A phenylalanine in a loop near the end of the target chain is the landmark of this site. Beside it lie a helix and a short strand, which offer a mix of nonpolar and polar side chains. The target is protein-L-isoaspartate O-methyltransferase from Pseudomonadota, and the binder is a helical minibinder of 68 residues.

Target sequence: MLRQQQRLVEQLRTAGIQDQRVLAVMGQVPRHQFVDEALANRAYEASALPIGYGQTISHPYTVACMTAALLENQSHAPARLRVLEIGTGSGFQTAVLAALVARVYSIERLALLATRAAQRLQQLKLRNVRLQHGDGNHGWPDYAPFDGIVVTAAAKGIPRPLAQQLTIGGCMVTPLDTGQEQVLIRLTRTTAEEFCHELLGPATFVPLLSGVAFGVSP

Starting binder: MSFLEELREFIEKFKRGEVSPREIRRFKRKLYRELDRLVQIGAFNSELAREILELLEGNPELIEEMDR

Computed backbone of the complex, before any changes:
Amino acid sequence: MLRQQQRLVEQLRTAGIQDQRVLAVMGQVPRHQFVDEALANRAYEASALPIGYGQTISHPYTVACMTAALLENQSHAPARLRVLEIGTGSGFQTAVLAALVARVYSIERLALLATRAAQRLQQLKLRNVRLQHGDGNHGWPDYAPFDGIVVTAAAKGIPRPLAQQLTIGGCMVTPLDTGQEQVLIRLTRTTAEEFCHELLGPATFVPLLSGVAFGVSP
Amino acid sequence: MSFLEELREFIEKFKRGEVSPREIRRFKRKLYRELDRLVQIGAFNSELAREILELLEGNPELIEEMDR
Repeated sequence: MLRQQQRLVEQLRTAGIQDQRVLAVMGQVPRHQFVDEALANRAYEASALPIGYGQTISHPYTVACMTAALLENQSHAPARLRVLEIGTGSGFQTAVLAALVARVYSIERLALLATRAAQRLQQLKLRNVRLQHGDGNHGWPDYAPFDGIVVTAAAKGIPRPLAQQLTIGGCMVTPLDTGQEQVLIRLTRTTAEEFCHELLGPATFVPLLSGVAFGVSP
Repeated sequence: MSFLEELREFIEKFKRGEVSPREIRRFKRKLYRELDRLVQIGAFNSELAREILELLEGNPELIEEMDR
């Protein structure tokens, strides 16, 4: 374990992350490989970093918090979980999830970012990840339902297709834009037609956009 | 002709002002198909993906037109 990774884990623990599985993975996944070489020496700072295309690699606390929230009710079966990620981004959250669950399905709307993420994830030899360049608002019906969904961009409301693609008992962790601030929520599908909401805290994410693009943005 | 050769030729024509908006949209669809294939296949052609990324990131004006 790199000294920087060990320090990051201690910062996460001090900040309140208690899930030992999540802490272990955050200390093992090489976050510096998910940023441009010029930023590699900053990869383990407690900060979000730019990854190009108007996007960021999320703050390590945010990654750990969302992952822990997703796994909280999954005491004996993380290795059996099938998880959908909306917004592959750098691929870092994807790699963290892949170390903890049976299968990760991940969708990125920006083609160049998706391609770069695919290369980075392949270099780690992850066998349980499937990526798609696509509009994440539609989820991934071909592989639905999912035990967990993580959304890494803020929408004004939960896209209904994503909620409908949860298993009964499954949950989604997503930022929502309330107009004045963003909040992180956990949505649990309690029956075929019923959902339970839980506020997890404040959030700061890029907007969840529709459609696809290559990735050059202002 | 390989896709990389086709991409290099298209970039040269674009730089010379010799491509129409319609031609850009057509090539955009072809490029999407190729990138989608590489993303779904994963690392089968990670060298090809790297070369495509380098060419496109070196020509941001073309990418801006494709995203317009």

All structures here are computed, and the effect of each replacement is inferred from those predictions rather than measured. Each mutant is built on the current lead, the best design so far, and compared with it.

At the start, the binder's second and fourth helices surround that phenylalanine, target F214, while its third helix lies against target L112, T115, R116 and Q119.

We begin with R50E in the third helix, where the binder's arginine only grazes target Q119. The mutant is predicted to bind more tightly and becomes the current lead. E50 forms a salt bridge with target R116 and a hydrogen bond to Q119. The likely reason is charge: a positive side chain near the target's arginine gives way to a negative one.

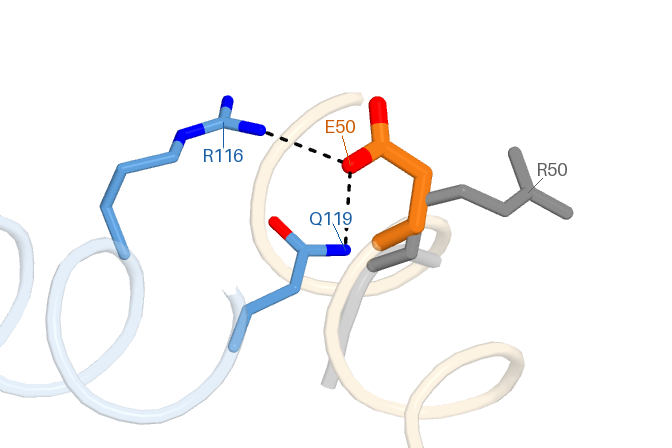
R50E beside target R116 and Q119, with the old side chain in gray, the new one in orange and target residues in blue. Throughout, dashed lines are the polar contacts of just the one model drawn; some don't hold up in repeat predictions, and the text doesn't count them.

L56E, in the same helix, replaces a leucine that rests on target L112. If the binder takes on this replacement, its engagement will likely be impaired, so it is dropped. The glutamate hydrogen-bonds to target Y53 but leaves L112, and contacts shift along the binder's second helix. A new polar bond apparently does not repay the lost nonpolar packing.

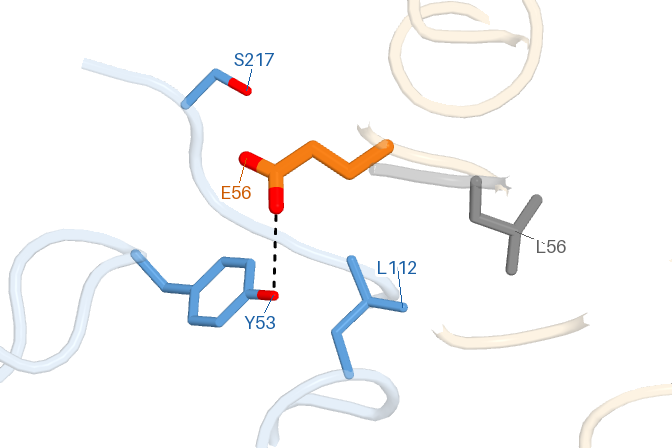
L56E with target Y53, L112 and S217.

Binder L53 spans target L112, T115 and R116, and L53I gives it an isomeric side chain. Predicted affinity is reduced, and the leucine stays. Isoleucine keeps T115 and R116 but misses L112, as binder I63 now does too. Branching closer to the backbone probably puts the same bulk in a less useful place.

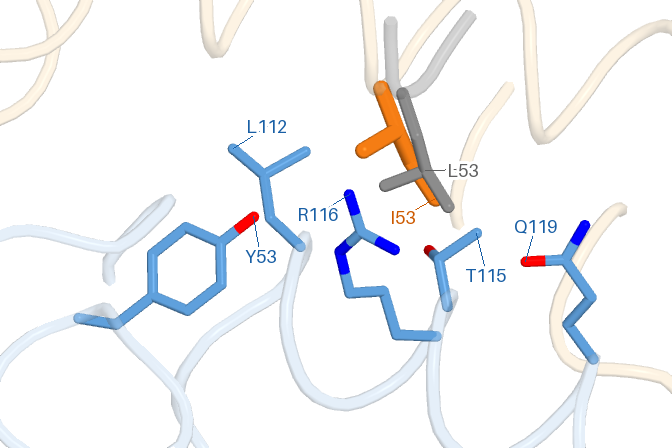
L53I with target L112, T115 and R116.

F44L alters the loop after the binder's second helix, where the phenylalanine lies against target A118, Q119 and Q122. This mutant is likely far looser than the current lead and is discarded. The model cannot place it reliably, so there are no new contacts to read. Leucine may simply be unable to cover the surface that a broad, flat ring does.

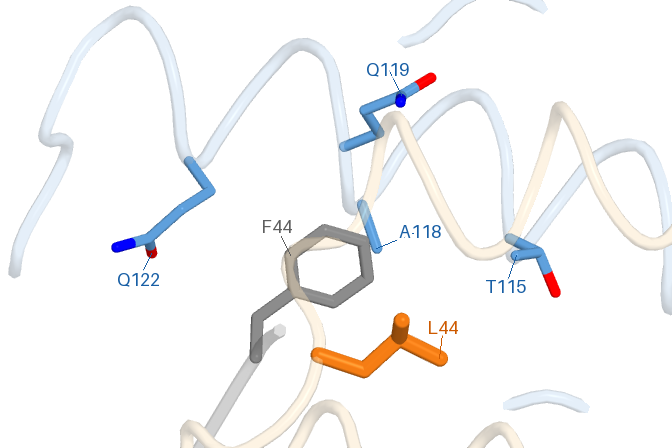
F44L, overlaid on the earlier design's pose, with target A118, Q119 and Q122.

L35R puts a charge in the second helix, in place of a leucine touching target T115 and F214. Engagement is expected to be severely impaired, and the current lead stands. Again no trustworthy pose emerges. A long, charged side chain would plausibly be costly to bury beside the target's aromatic ring.

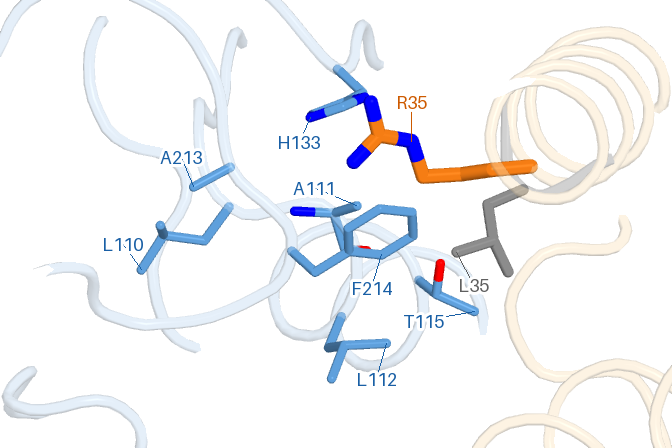
L35R, overlaid on the earlier design's pose, with target A111, T115 and F214.

One turn along, binder V39 touches target A114, L131 and Q132, where helix meets strand. After V39I, computed affinity improves, and the replacement is carried forward. Isoleucine keeps A114 and Q132 and reaches T115, A118 and H133, although the L131 contact drops out in this model. Its extra carbon probably fills space that valine leaves empty.

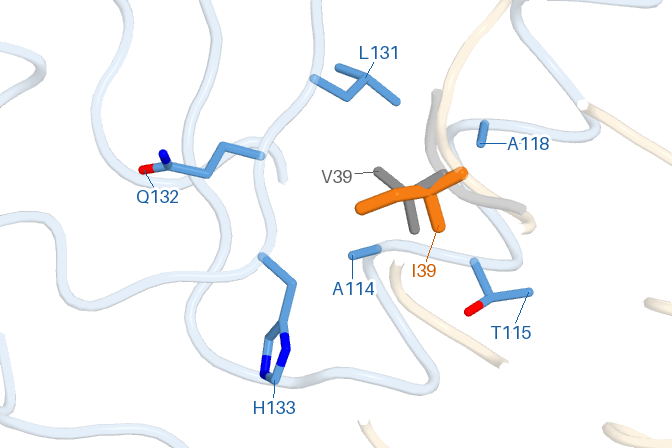
V39I with target A114, T115, A118, L131, Q132 and H133.

The next mutant pairs I39L, at the position just filled, with A49G, at a third-helix alanine that brushes target T115. It is predicted to bind much more loosely, and neither replacement is kept. L39 retains only target A114 and H133, G49 merely skims Q119, and hydrogen bonds from binder D36 to H133 and binder S46 to Q119 disappear. Leucine may fit poorly and glycine may destabilize the helix, but we cannot separate their effects.

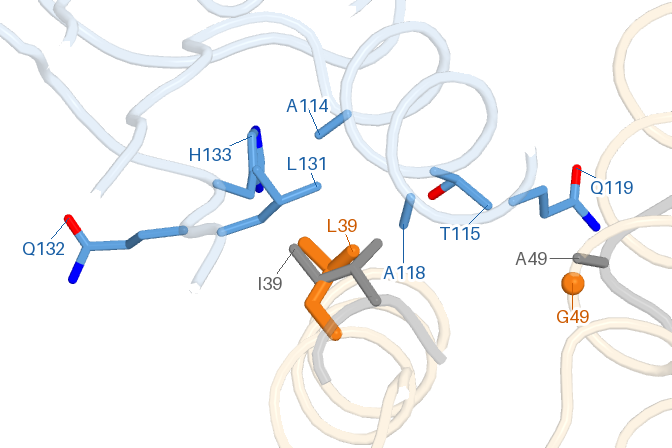
I39L and A49G with target A114, T115, Q119 and H133.

Y32A and A43N also come together. The second-helix tyrosine touches target A111, H133, V212, A213 and F214, while the loop alanine has no lasting contact. With both replacements, engagement will likely be enhanced, and this mutant becomes the current lead. A32 touches only F214, N43 finds no steady partner, and binder S46 loses its hydrogen bonding to target Q119. The contacts do not explain the gain, and neither replacement can be credited alone.

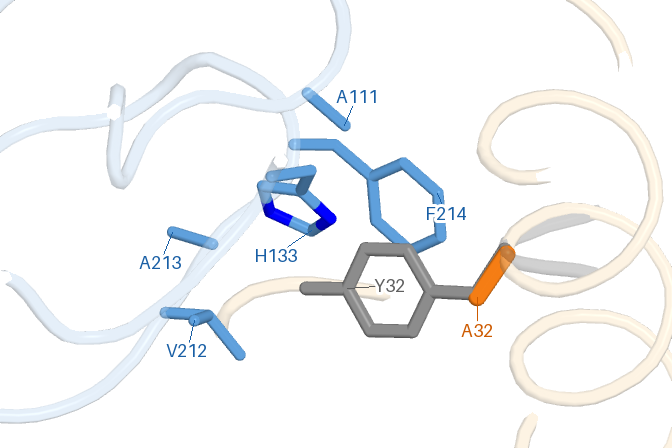
Y32A with target A111, H133, V212, A213 and F214.

D67T concerns the fourth helix, where the aspartate nestles against the target's loop and hydrogen-bonds to the backbone of F214, G215 and V216. Predicted affinity falls sharply, so the aspartate stays. Threonine holds only G215. A carboxylate can accept hydrogen bonds from successive backbone NH groups, an arrangement that a lone hydroxyl probably cannot reproduce.

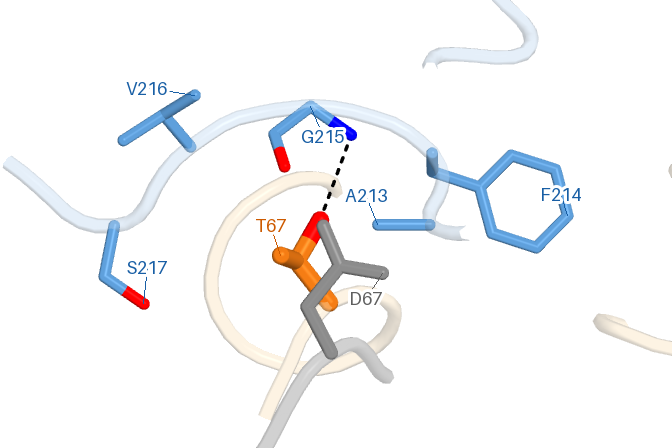
D67T with target A213, F214, G215 and V216.

A32V enlarges the binder alanine that now sits against target F214. The mutant is likely looser than the current lead and is set aside. Valine still touches F214, but binder L35 shifts from that ring to T115, and binder L56 loses target L112. The branched side chain may disturb how its neighbors settle, and valine also favors helices less than alanine does.

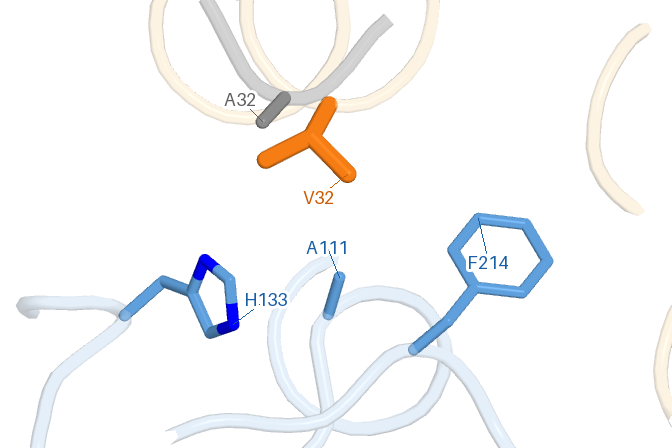
A32V with target A111, H133 and F214.

L31F and M66F place aromatic rings in the second and fourth helices, at positions that both touch target F214. If the binder takes on the pair, its engagement will likely be greatly impaired, so both are dropped. Each new ring still meets F214. Crowding is possible, but the contacts show no clear cause and do not single out either replacement.

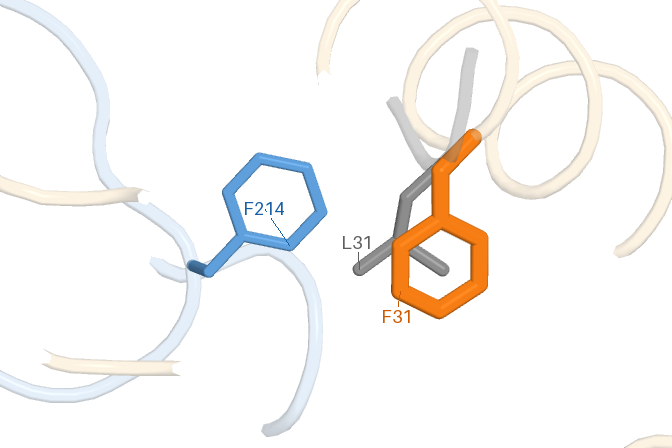
L31F with target F214.

Binder I63, in the fourth helix, lies against target L112 and G215. After I63R, modelled affinity is much reduced, and the isoleucine is retained. Arginine still touches L112 but loses G215. As at position 35, the likely difficulty is a charge placed in nonpolar surroundings.

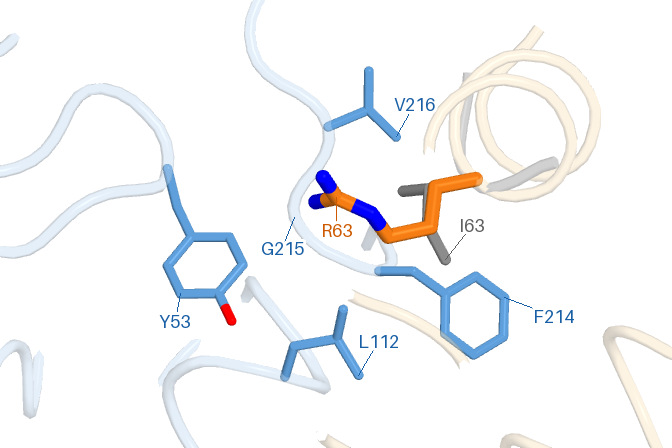
I63R with target L112, F214, G215 and V216.

L56M revisits the binder leucine on target L112. This mutant is predicted to be tighter than the current lead and takes its place. Methionine has the same partner, so the contacts alone do not account for the gain. Unlike the earlier glutamate it keeps the position nonpolar, and its flexible chain may mold to L112 better than leucine does.

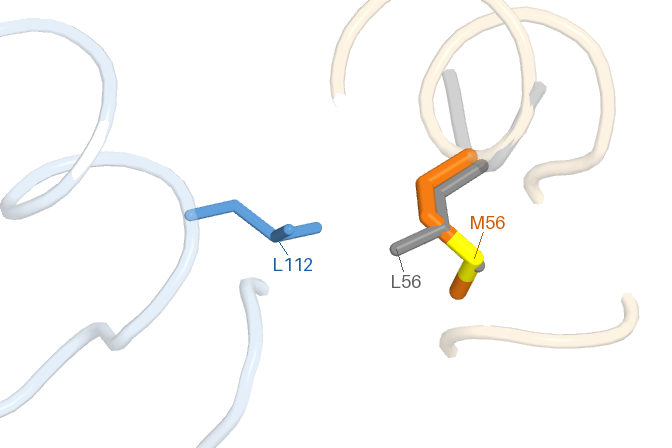
L56M with target L112.

L53F offers a larger side chain where the binder's leucine covers target L112, T115 and R116. Engagement is expected to suffer badly, and the mutant is discarded. Phenylalanine keeps the same partners, but binder D36 loses its hydrogen bond to target H133. The ring may wedge the surfaces apart. Together with L53I, this suggests that shape matters here beyond hydrophobicity.

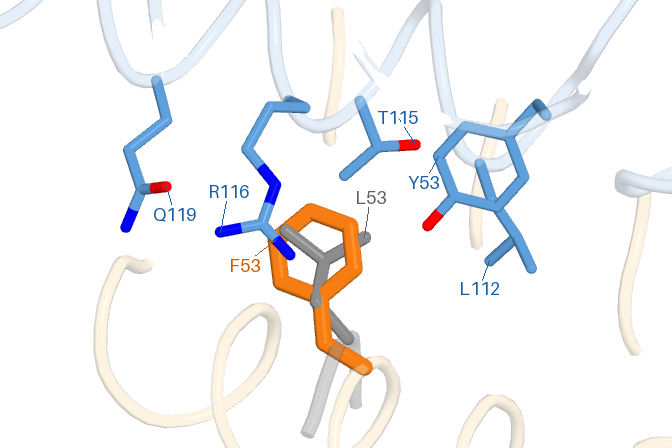
L53F with target L112, T115 and R116.

I41T changes a binder loop residue that just reaches target V129, and its companion D67E lengthens the aspartate bound to the backbone of target F214, G215 and V216. Predicted affinity drops steeply, and neither is kept. T41 has no stable contact, while E67 bonds to F214 and G215 but loses A213 and V216. The longer side chain may misplace the carboxylate, which would fit the D67T result, but I41T could also contribute.

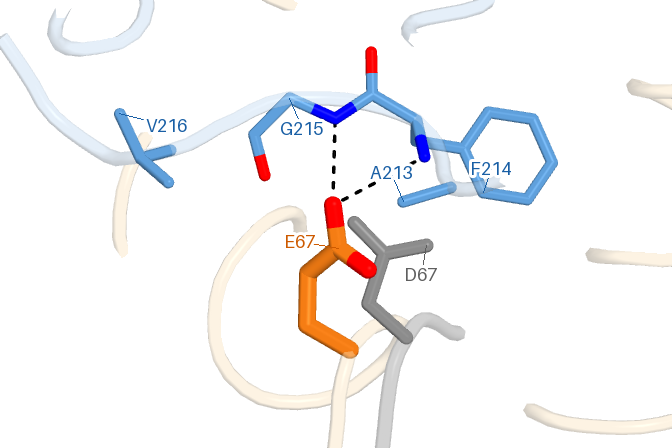
D67E with target A213, F214, G215 and V216.

I24M replaces a second-helix residue that makes no consistent contact with the target. The mutant is likely tighter than the current lead and is adopted. Methionine makes no consistent contact either, so the interface offers no explanation. An indirect effect on the binder's own packing is conceivable.

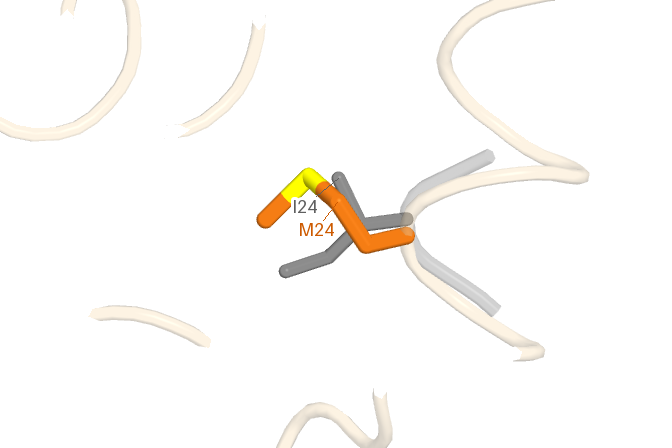
I24M, with no target residue near enough to be drawn.

This last mutant is the best design overall, carrying I24M, Y32A, V39I, A43N, R50E and L56M. It is predicted to bind far better than the starting binder, and its interface is modelled with confidence.

Final binder: MSFLEELREFIEKFKRGEVSPREMRRFKRKLARELDRLIQIGNFNSELAEEILELMEGNPELIEEMDR

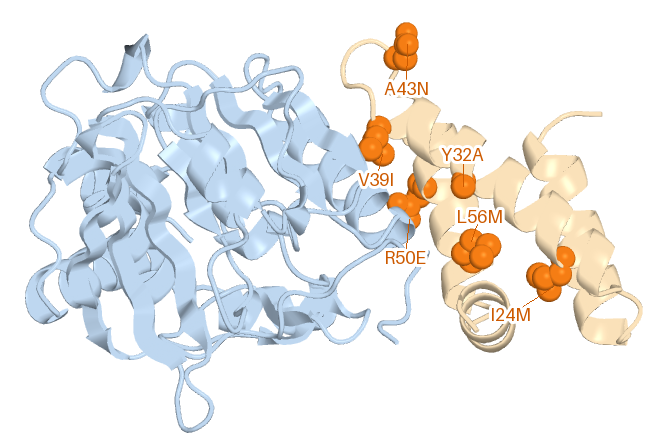
The whole final complex, with the target in pale blue, the binder in pale orange and the side chains that differ from the start as orange spheres.

What, then, does this target want? The predictions favor a close, largely nonpolar enclosure for target F214, supplied by binder K28, L31, A32, L35 and M66, with alanine preferred to valine at 32. They favor nonpolar side chains of particular shapes over target L112: leucine at binder 53, methionine at 56 and isoleucine at 63. Isoleucine at binder 39 suits the junction of the target's helix and strand, and phenylalanine at 44 suits the surface around target A118, Q119 and Q122.

The favored polar contacts are acidic on the binder's side. Aspartate at 67 meets the backbone of target F214 to V216, and glutamate at 50 pairs with target R116 and Q119. Binder E57, on target R116 and Y53, and binder D36, on target H133, complete the pattern, though neither is tested by replacement.

The predictions argue against arginine at binder 35 or 63, glutamate at 56, leucine at 44, threonine at 67, isoleucine or phenylalanine at 53, and aromatic rings at 31 and 66 together. Throughout, they favor matching shape and charge to the local surface over simply adding bulk or contacts.